User: The target is recombinase XerC from an unclassified Methylophaga.

Target sequence: MTEHTLSKTIDRYLTVKEEKQLFKVVGSIKGNLAERDMAWMELLRYTAIRVGSLVGISVQDARHAIAIGRLELRSEFAKRGKGYSIPLTKKAKHALKELLRVRVAMGYALEPDAPLVMSQKGKGISIRSLQSRLRHWVDMAGLDDITPHWFRHTLAMRIMNQSTAVNKLGVVQAALGHTTATATMIYTRPSKEDIALAMEEAS

Starting nanobody, numbered sequentially: EVQLVESGGGLVQTGGSLRLSCTASGSISSLDLMGWYRQVPGTQYELVAGIAKSGSALYEDSVKGRFTISRDNAKNTLYLQMNSLKPEDTGMYYCAGADASVPRKSWGQGTQVTVSS

Predicted complex (target, then binder):
């Protein structure tokens, strides 16, 4: 990653207010489409998985994850990278259950190998469609500049800012499936102001 | 498609009240969400209050308890009752509607609300 890429990534994630507003708007609307989108946004938010992993989850994968309390994924950083698994929080498990429920409500049977998240056109949702749906909801909520990747940054930043874990960086590395510490270090980069203050204090 | 006209803005002192209206050229009862948005200087719009098709209302935290959104389906009109107004409520207020399946966000021309100290 370049310095510009790292800076942009670190600078933007969902604030508590923005997250609350987004989910409030989606949650206020009844119907299969809104409920589907609520559920996959919650899944992204509470697992930090990449959108590419989300669209690849099958019904069987979801059922298995619910049963064992862990979501098993392939690494997205390597051509033939080793998979990883993450624990399912209560909210993440609920999101998977909602996606299964809404799949049926939309008229799709729970075929084991079928995509968990269906489009309105009878196919698994594409990455492009998912991004378009997020933009739609972000626009309705009166928010700006939110992409699916920012849910991932949001979880990382919440851990770094709010967790009492001794090894916060290691927790983030595991949750995001980073194979190297370098990939995770973007969440620890100090501002120029932080550096200046620390140097002053050591004088 | 559906045209929206905002009205009811004006100049009011801190602590005062205003009632904004948004009249639609067609039925609003089928829209999944109708909302009032305000523009903060520098181009950022924010959702102030929204009302879902079900009748459920939602509010931005800073206006909760002071503002009330409602609609009259017979008149195709959305209302925002604004009480206990503060200088930070100053802005251009827009009404818009949309649904979950298709982004049909329409802006009216807006109505200016100015709250003096």
């Amino acid at each position: 990653m370049t310095e510009h890429t790292l800076s942009k990534t670190i600078d933007r994630y969902l604030t508590v207010k923005e997250e609350k507003q987004l989910f409030k708007v989606v949650g206020s609307i009844k119907g299969n489409l809104a409920e589907r989108d609520m559920a996959w946004m919650e899944l992204l938010r509470y697992t930090a998985i990449r959108v590419g992993s989300l669209v690849g989850i099958s019904v069987q994968d979801a059922r298995h994850a619910i049963a064992i309390g862990r979501l098993e994924l392939r690494s997205e950083f390597a051509k033939r990278g080793k998979g990883y698994s993450i624990p399912l929080t209560k909210k993440a498990k609920h999101a998977l259950k909602e996606l299964l429920r809404v799949r049926v409500a939309m008229g799709y049977a729970l075929e084991p190998d079928a995509p968990l998240v269906m489009s309105q056109k009878g196919k698994g949702i594409s990455i492009r469609s998912l991004q378009s749906r997020l933009r739609h909801w972000v626009d309705m909520a009166g928010l700006d500049d939110i992409t699916p990747h920012w849910f991932r940054h949001t979880l990382a930043m919440r851990i770094m800012n709010q967790s009492t874990a001794v090894n916060k960086l290691g927790v983030v590395q595991a949750a995001l499936g980073h194979t190297t510490a370098t990939a995770t270090m973007i969440y620890t980069r100090p501002s120029k102001e932080d550096i200046a203050l620390a140097m002053e204090e050591a004088s | 498609e559906v045209q929206l006209v905002e009205s009811g803005g004006g100049l009011v002192q801190t602590g005062g009240s205003l009632r904004l209206s948004c009249t639609a050229s067609g039925s609003i009862s089928s829209l999944d969400l109708m909302g009032w948005y305000r523009q903060v200087p520098g181009t950022q719009y924010e959702l102030v209050a929204g009302i879902a098709k079900s009748g459920s209302a939602l509010y931005e935290d800073s206006v909760k308890g002071r503002f009330t959104i409602s609609r009259d389906n017979a008149k195709n009109t959305l209302y925002l009752q604004m009480n206990s107004l503060k200088p930070e409520d100053t802005g251009m207020y827009y009404c818009a509607g949309a649904d979950a399946s298709v982004p049909r966000k329409s802006w009216g021309q807006g109505t200016q609300v100015t709250v003096s100290s």

Model: All structures and binding effects here come from a prediction model, so they are informed guesses rather than measurements.

User: What happens if the binder takes L to M at position 33, A to S at 52, L to G at 58 and P to E at 103?

Model: Computed binding goes down sharply, and the model cannot place the mutant with confidence. The original residues touch the target's M140, S28, K24/V25 and H136, respectively. Glycine strips away a hydrophobic side chain, a plausible cost, but the swaps cannot be judged separately.

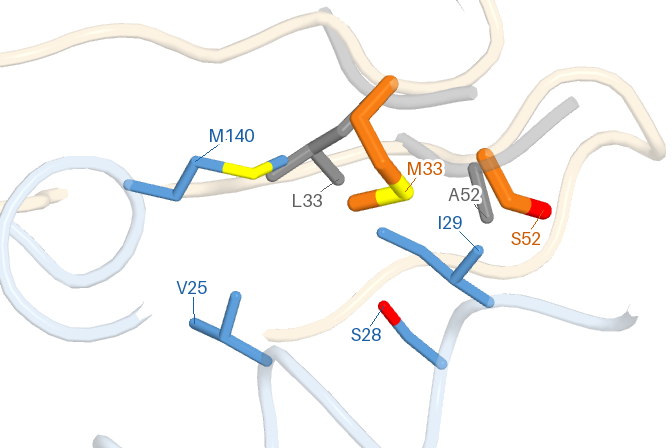
L to M at 33 and A to S at 52, overlaid on the earlier pose near target V25, S28, I29 and M140, with old side chains gray, new ones orange and target residues blue. Here and below, any dashes link polar atoms that lie close in one sampled model; only those that persist from model to model count as bonds in the text.

User: And A to H at position 52, A to F at 98, S to E at 101 and V to Y at 102?

Model: This scores far below the starting design, with no reliable pose. The binder's alanines rest against target S28 and M140, where rings may not fit; its S101 and V102 only graze the target.

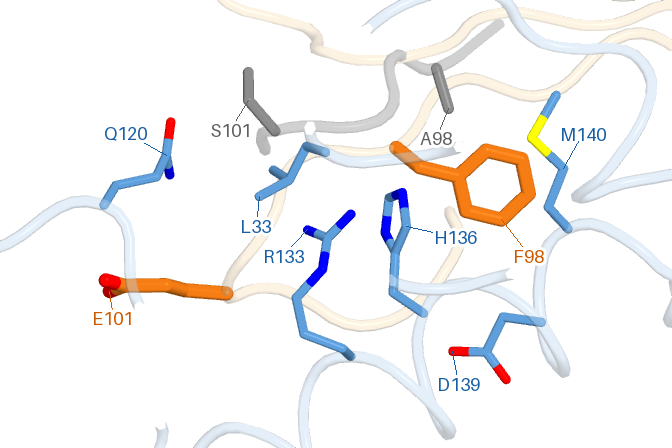
A to F at 98 and S to E at 101, with target R133, H136 and M140.

User: What about D to N at position 99 alone?

Model: Predicted binding is improved, making this the running best. Either residue, in CDR3, hydrogen-bonds through its backbone to target H136. Meanwhile, binder R104 replaces K105 as the salt-bridge partner of target D139. Removing a negative charge may help the loop settle near that acidic residue.

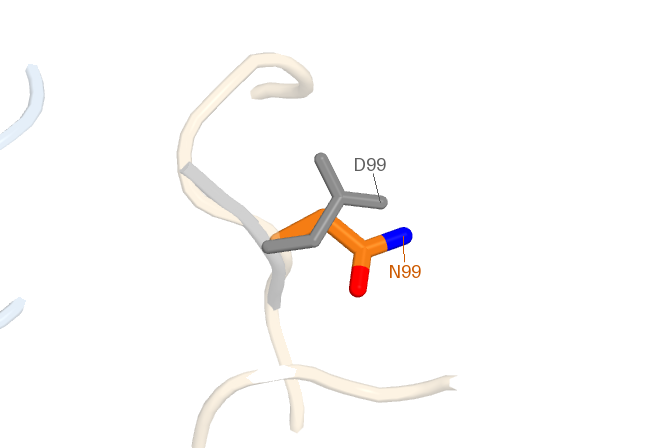
D to N at 99, with no target residue close enough to draw.

User: From there, L to V at position 33, L to W at 58, Y to M at 59 and N to F at 99?

Model: The calculation strongly disfavors it and finds no dependable pose. In the running best, binder L33 lies against target I29 and M140, and L58 against K24 and V25, while the backbones at 59 and 99 bond to target K24 and H136. Resizing both leucines may spoil the fit.

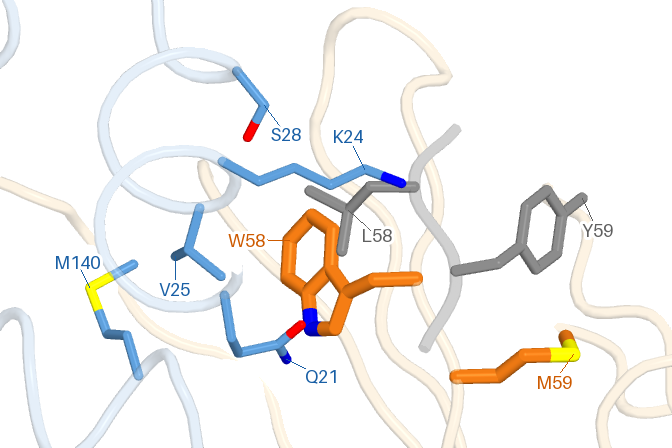
L to W at 58 and Y to M at 59, with target Q21, K24 and V25.

User: How about A to V at position 52, A to E at 98, V to I at 102 and R to L at 104?

Model: Predicted binding is greatly reduced, and the pose becomes uncertain. Leucine cannot keep R104's salt bridge to target D139, and glutamate puts a charge where A98 meets the target's hydrophobic M140. Either could contribute, as could crowding at 52.

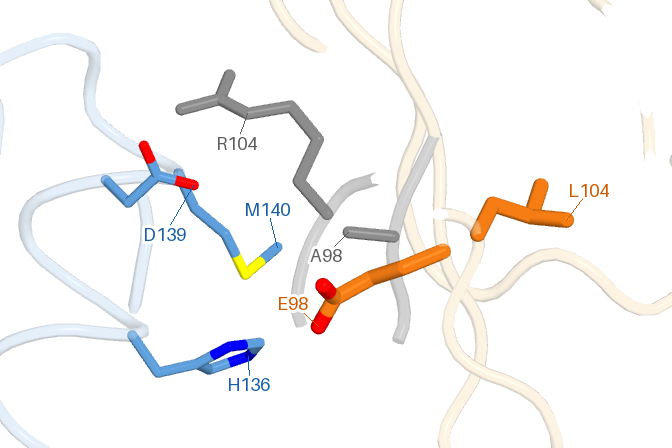
A to E at 98 and R to L at 104, overlaid on the earlier pose near target H136, D139 and M140.

User: And L to F at position 33, K to R at 53, S to I at 56 and L to I at 58?

Model: Computed binding goes up, and all four swaps enter the running best. In CDR1, F33 keeps target I29 and M140 and also reaches V25. In CDR2, I56 gains a contact with target S28, I58 still covers K24 and V25, and position 53 stays without a lasting contact. Binder A98 loses M140. Fuller coverage of the hydrophobic patch may explain the gain, though no swap is isolated.

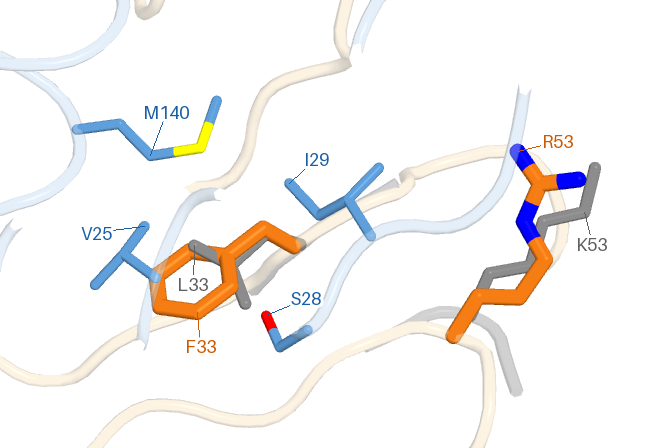
L to F at 33 and K to R at 53, with target V25, I29 and M140.

User: What of D to F at position 32, F to I at 33, I to E at 58 and A to D at 100?

Model: The mutant scores far below the running best and has no trustworthy pose. Binder D32 and F33 normally share target I29, I58 meets V25, and A100 nestles against target L33 and W137. Acids at 58 and 100 probably suit such greasy surroundings poorly.

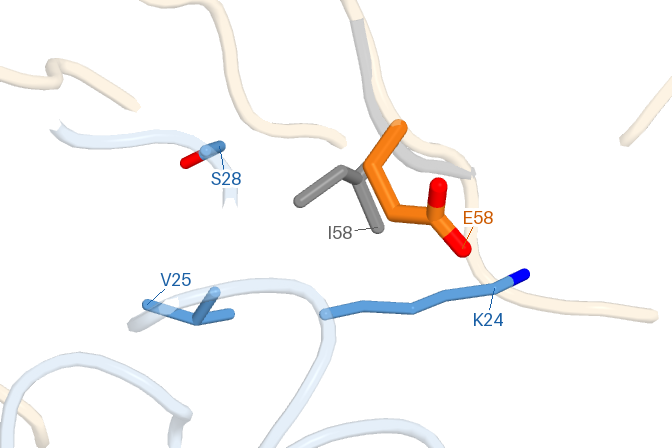
I to E at 58, overlaid on the earlier pose near target K24, V25 and S28.

User: Then D to K at position 32, A to L at 52, S to R at 54 and I to F at 58?

Model: These swaps are predicted to impair binding severely, leaving no credible pose. All four enlarge side chains along the target's stretch from K24 to I29, so crowding is one possible cause.

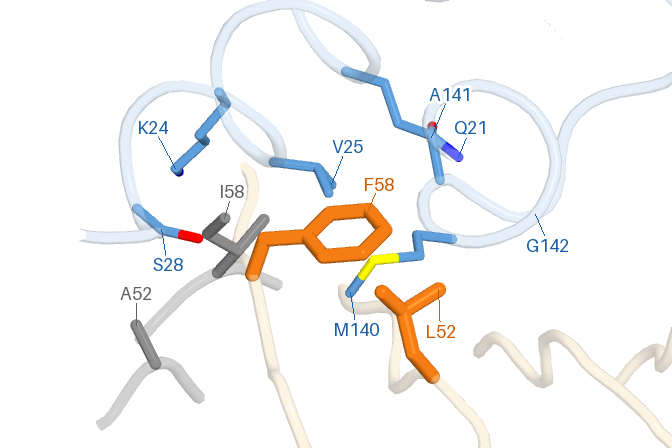
I to F at 58 and A to L at 52, with target K24, V25 and S28.

User: What does F to G at position 33 do by itself?

Model: Computed binding drops steeply, and no convincing pose remains. Glycine has no side chain to span target V25, I29 and M140, which suggests the ring is a central anchor.

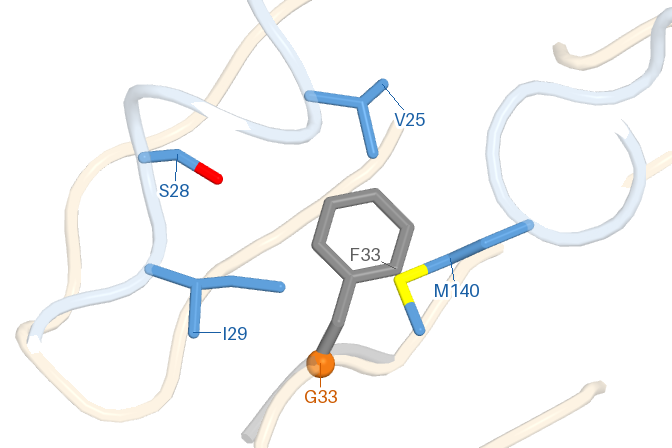
F to G at 33, overlaid on the earlier pose near target V25, I29 and M140.

User: And just I to F at position 58?

Model: It is disfavored by the calculation. The ring keeps target K24 but trades V25 for S28, which binder I56 stops touching. An aliphatic side chain seems to fit V25 better.

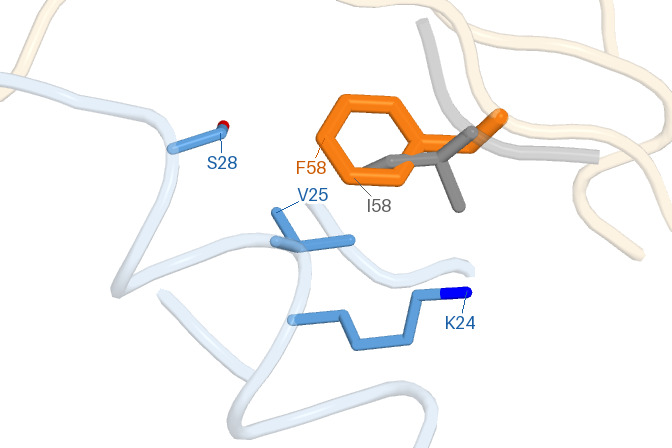
I to F at 58, with target K24, V25 and S28.

User: P to A at position 103?

Model: Predicted binding is essentially unchanged, so proline stays. Both residues merely brush target H136, and the loop apparently manages without proline's rigidity.

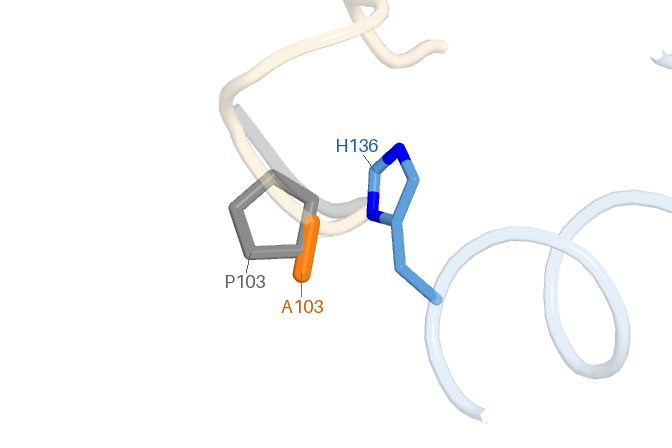
P to A at 103, with target H136.

User: What about I to L at position 58?

Model: It scores level with the running best, which keeps isoleucine. Similarly sized leucine covers the same target K24 and V25. Binder I56 loses target S28 here too, so that contact looks dispensable.

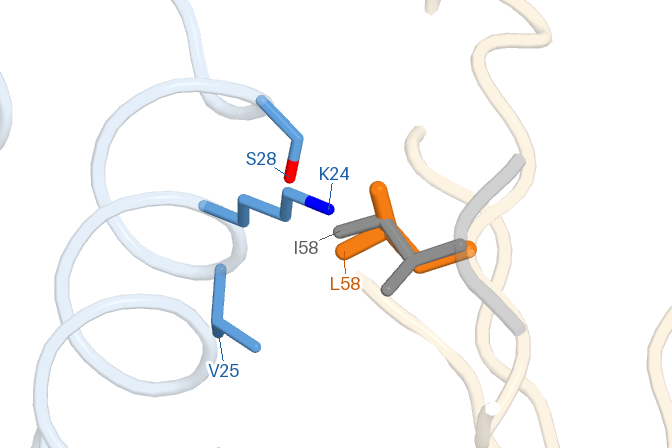
I to L at 58, with target K24, V25 and S28.

User: And A to L at position 52 alone?

Model: Predicted binding is heavily reduced, with no well-defined pose. Alanine's methyl already touches target S28, probably leaving little room for leucine. This swap could suffice to explain the earlier mutant containing it.

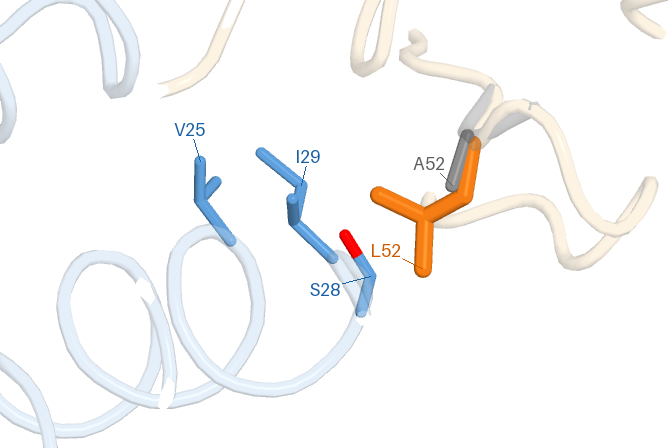
A to L at 52, overlaid on the earlier pose near target V25, S28 and I29.

User: How about I to E at position 56, A to G at 100, S to D at 101 and P to K at 103?

Model: Computed binding goes far down, although a pose survives. E56 still touches target S28, and D101 meets target L33. G100 keeps alanine's backbone bond to target R133 but loses the one to H136, along with the packing against L33 and W137. K103 approaches the target's likewise positive R135. Lost packing and repulsion may both contribute.

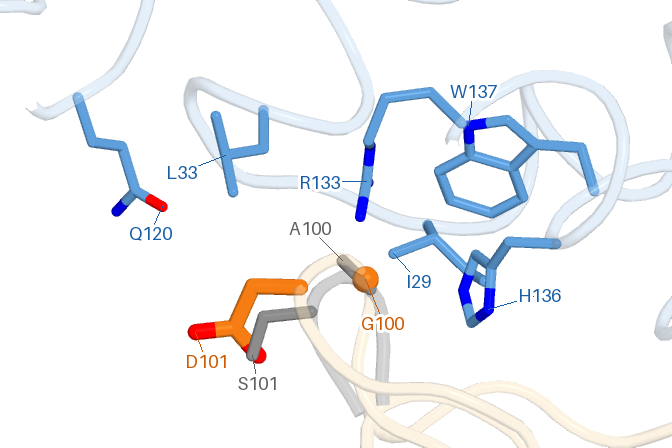
A to G at 100 and S to D at 101, with target L33, R133, H136 and W137.

User: And A to Q at position 52, N to V at 99, A to V at 100 and R to K at 104?

Model: It scores far below the running best. Q52 hydrogen-bonds to the backbone of target S28 and K30, V99 keeps its bond to H136, V100 additionally reaches I29 and A34, and the framework gains salt bridges. However, position 100 loses its bond to target H136, K104 forms no bridge to D139, and binder D32 and I56 lose their contacts. The new contacts may reflect a shifted, poorer fit.

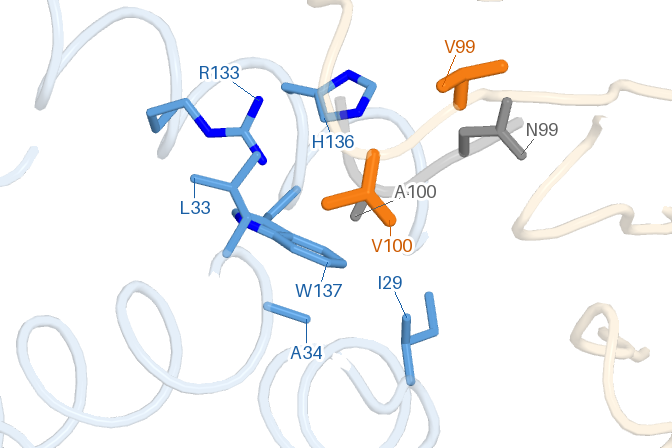
A to V at 100 and N to V at 99, with target I29, L33, H136 and W137.

User: What does I to Y at position 56 do?

Model: Computed binding holds about steady, and isoleucine stays. Tyrosine touches target S28 just as isoleucine does, suggesting room for bulk here.

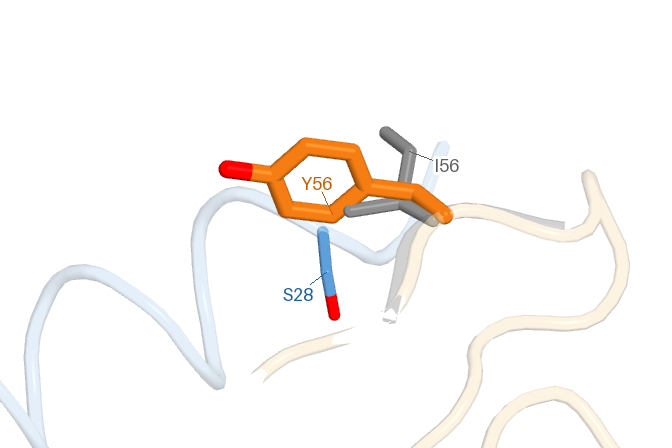
I to Y at 56, with target S28.

User: And N to F at position 99?

Model: The calculation has no clear preference, so asparagine remains. The bond to target H136 uses the backbone and survives, while binder Q44 loses its packing against target D144 at no evident cost.

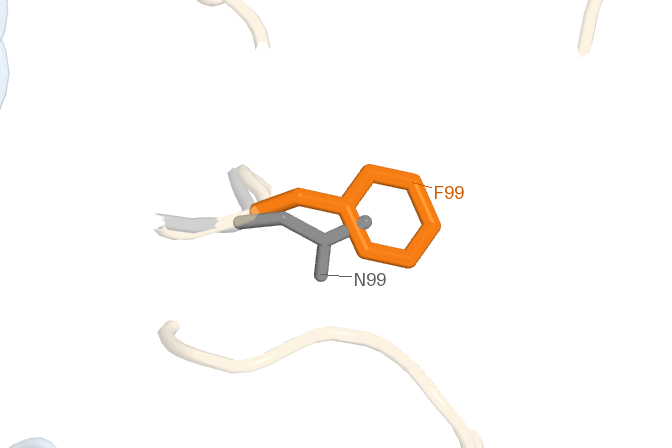
N to F at 99, with no target residue close enough to draw.

User: Which design comes out best overall?

Model: The one carrying L to F at position 33, K to R at 53, S to I at 56, L to I at 58 and D to N at 99. Its predicted binding is far better than the start's, with moderate confidence in the interface.

Final sequence: EVQLVESGGGLVQTGGSLRLSCTASGSISSLDFMGWYRQVPGTQYELVAGIARSGIAIYEDSVKGRFTISRDNAKNTLYLQMNSLKPEDTGMYYCAGANASVPRKSWGQGTQVTVSS

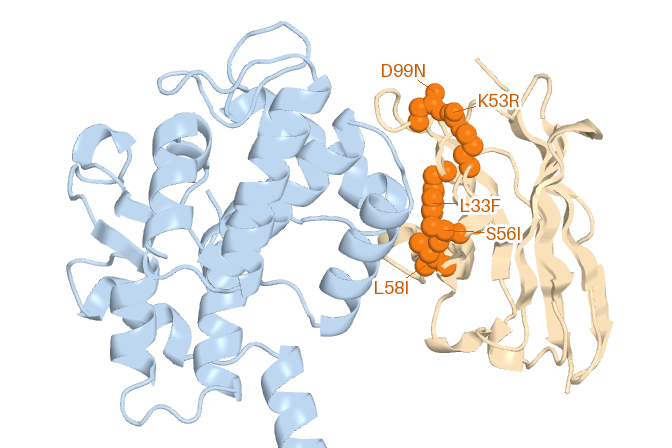
The final complex, with target pale blue, binder pale orange and side chains differing from the start as orange spheres.

User: What does this target want from a binder?

Model: The predictions favor hydrophobic coverage of its helices: a large side chain such as F at binder 33 against target V25, I29 and M140, isoleucine or leucine at 58 against K24 and V25, and small alanine at 52 beside S28.

In CDR3, they favor an uncharged residue at 99, whose backbone bonds to target H136. A100 against target L33 and W137 and R104 paired with D139 also look worth keeping, though both are only swapped in groups. Framework Y37 and Q44 add bonds to the backbone of target M140 and D144, and positions 56 and 103 allow some variation.

The calculation disfavors glycine at 33, bulk at 52 and a ring at 58 and, less certainly, acids against the hydrophobic patches or a positive charge near target R135.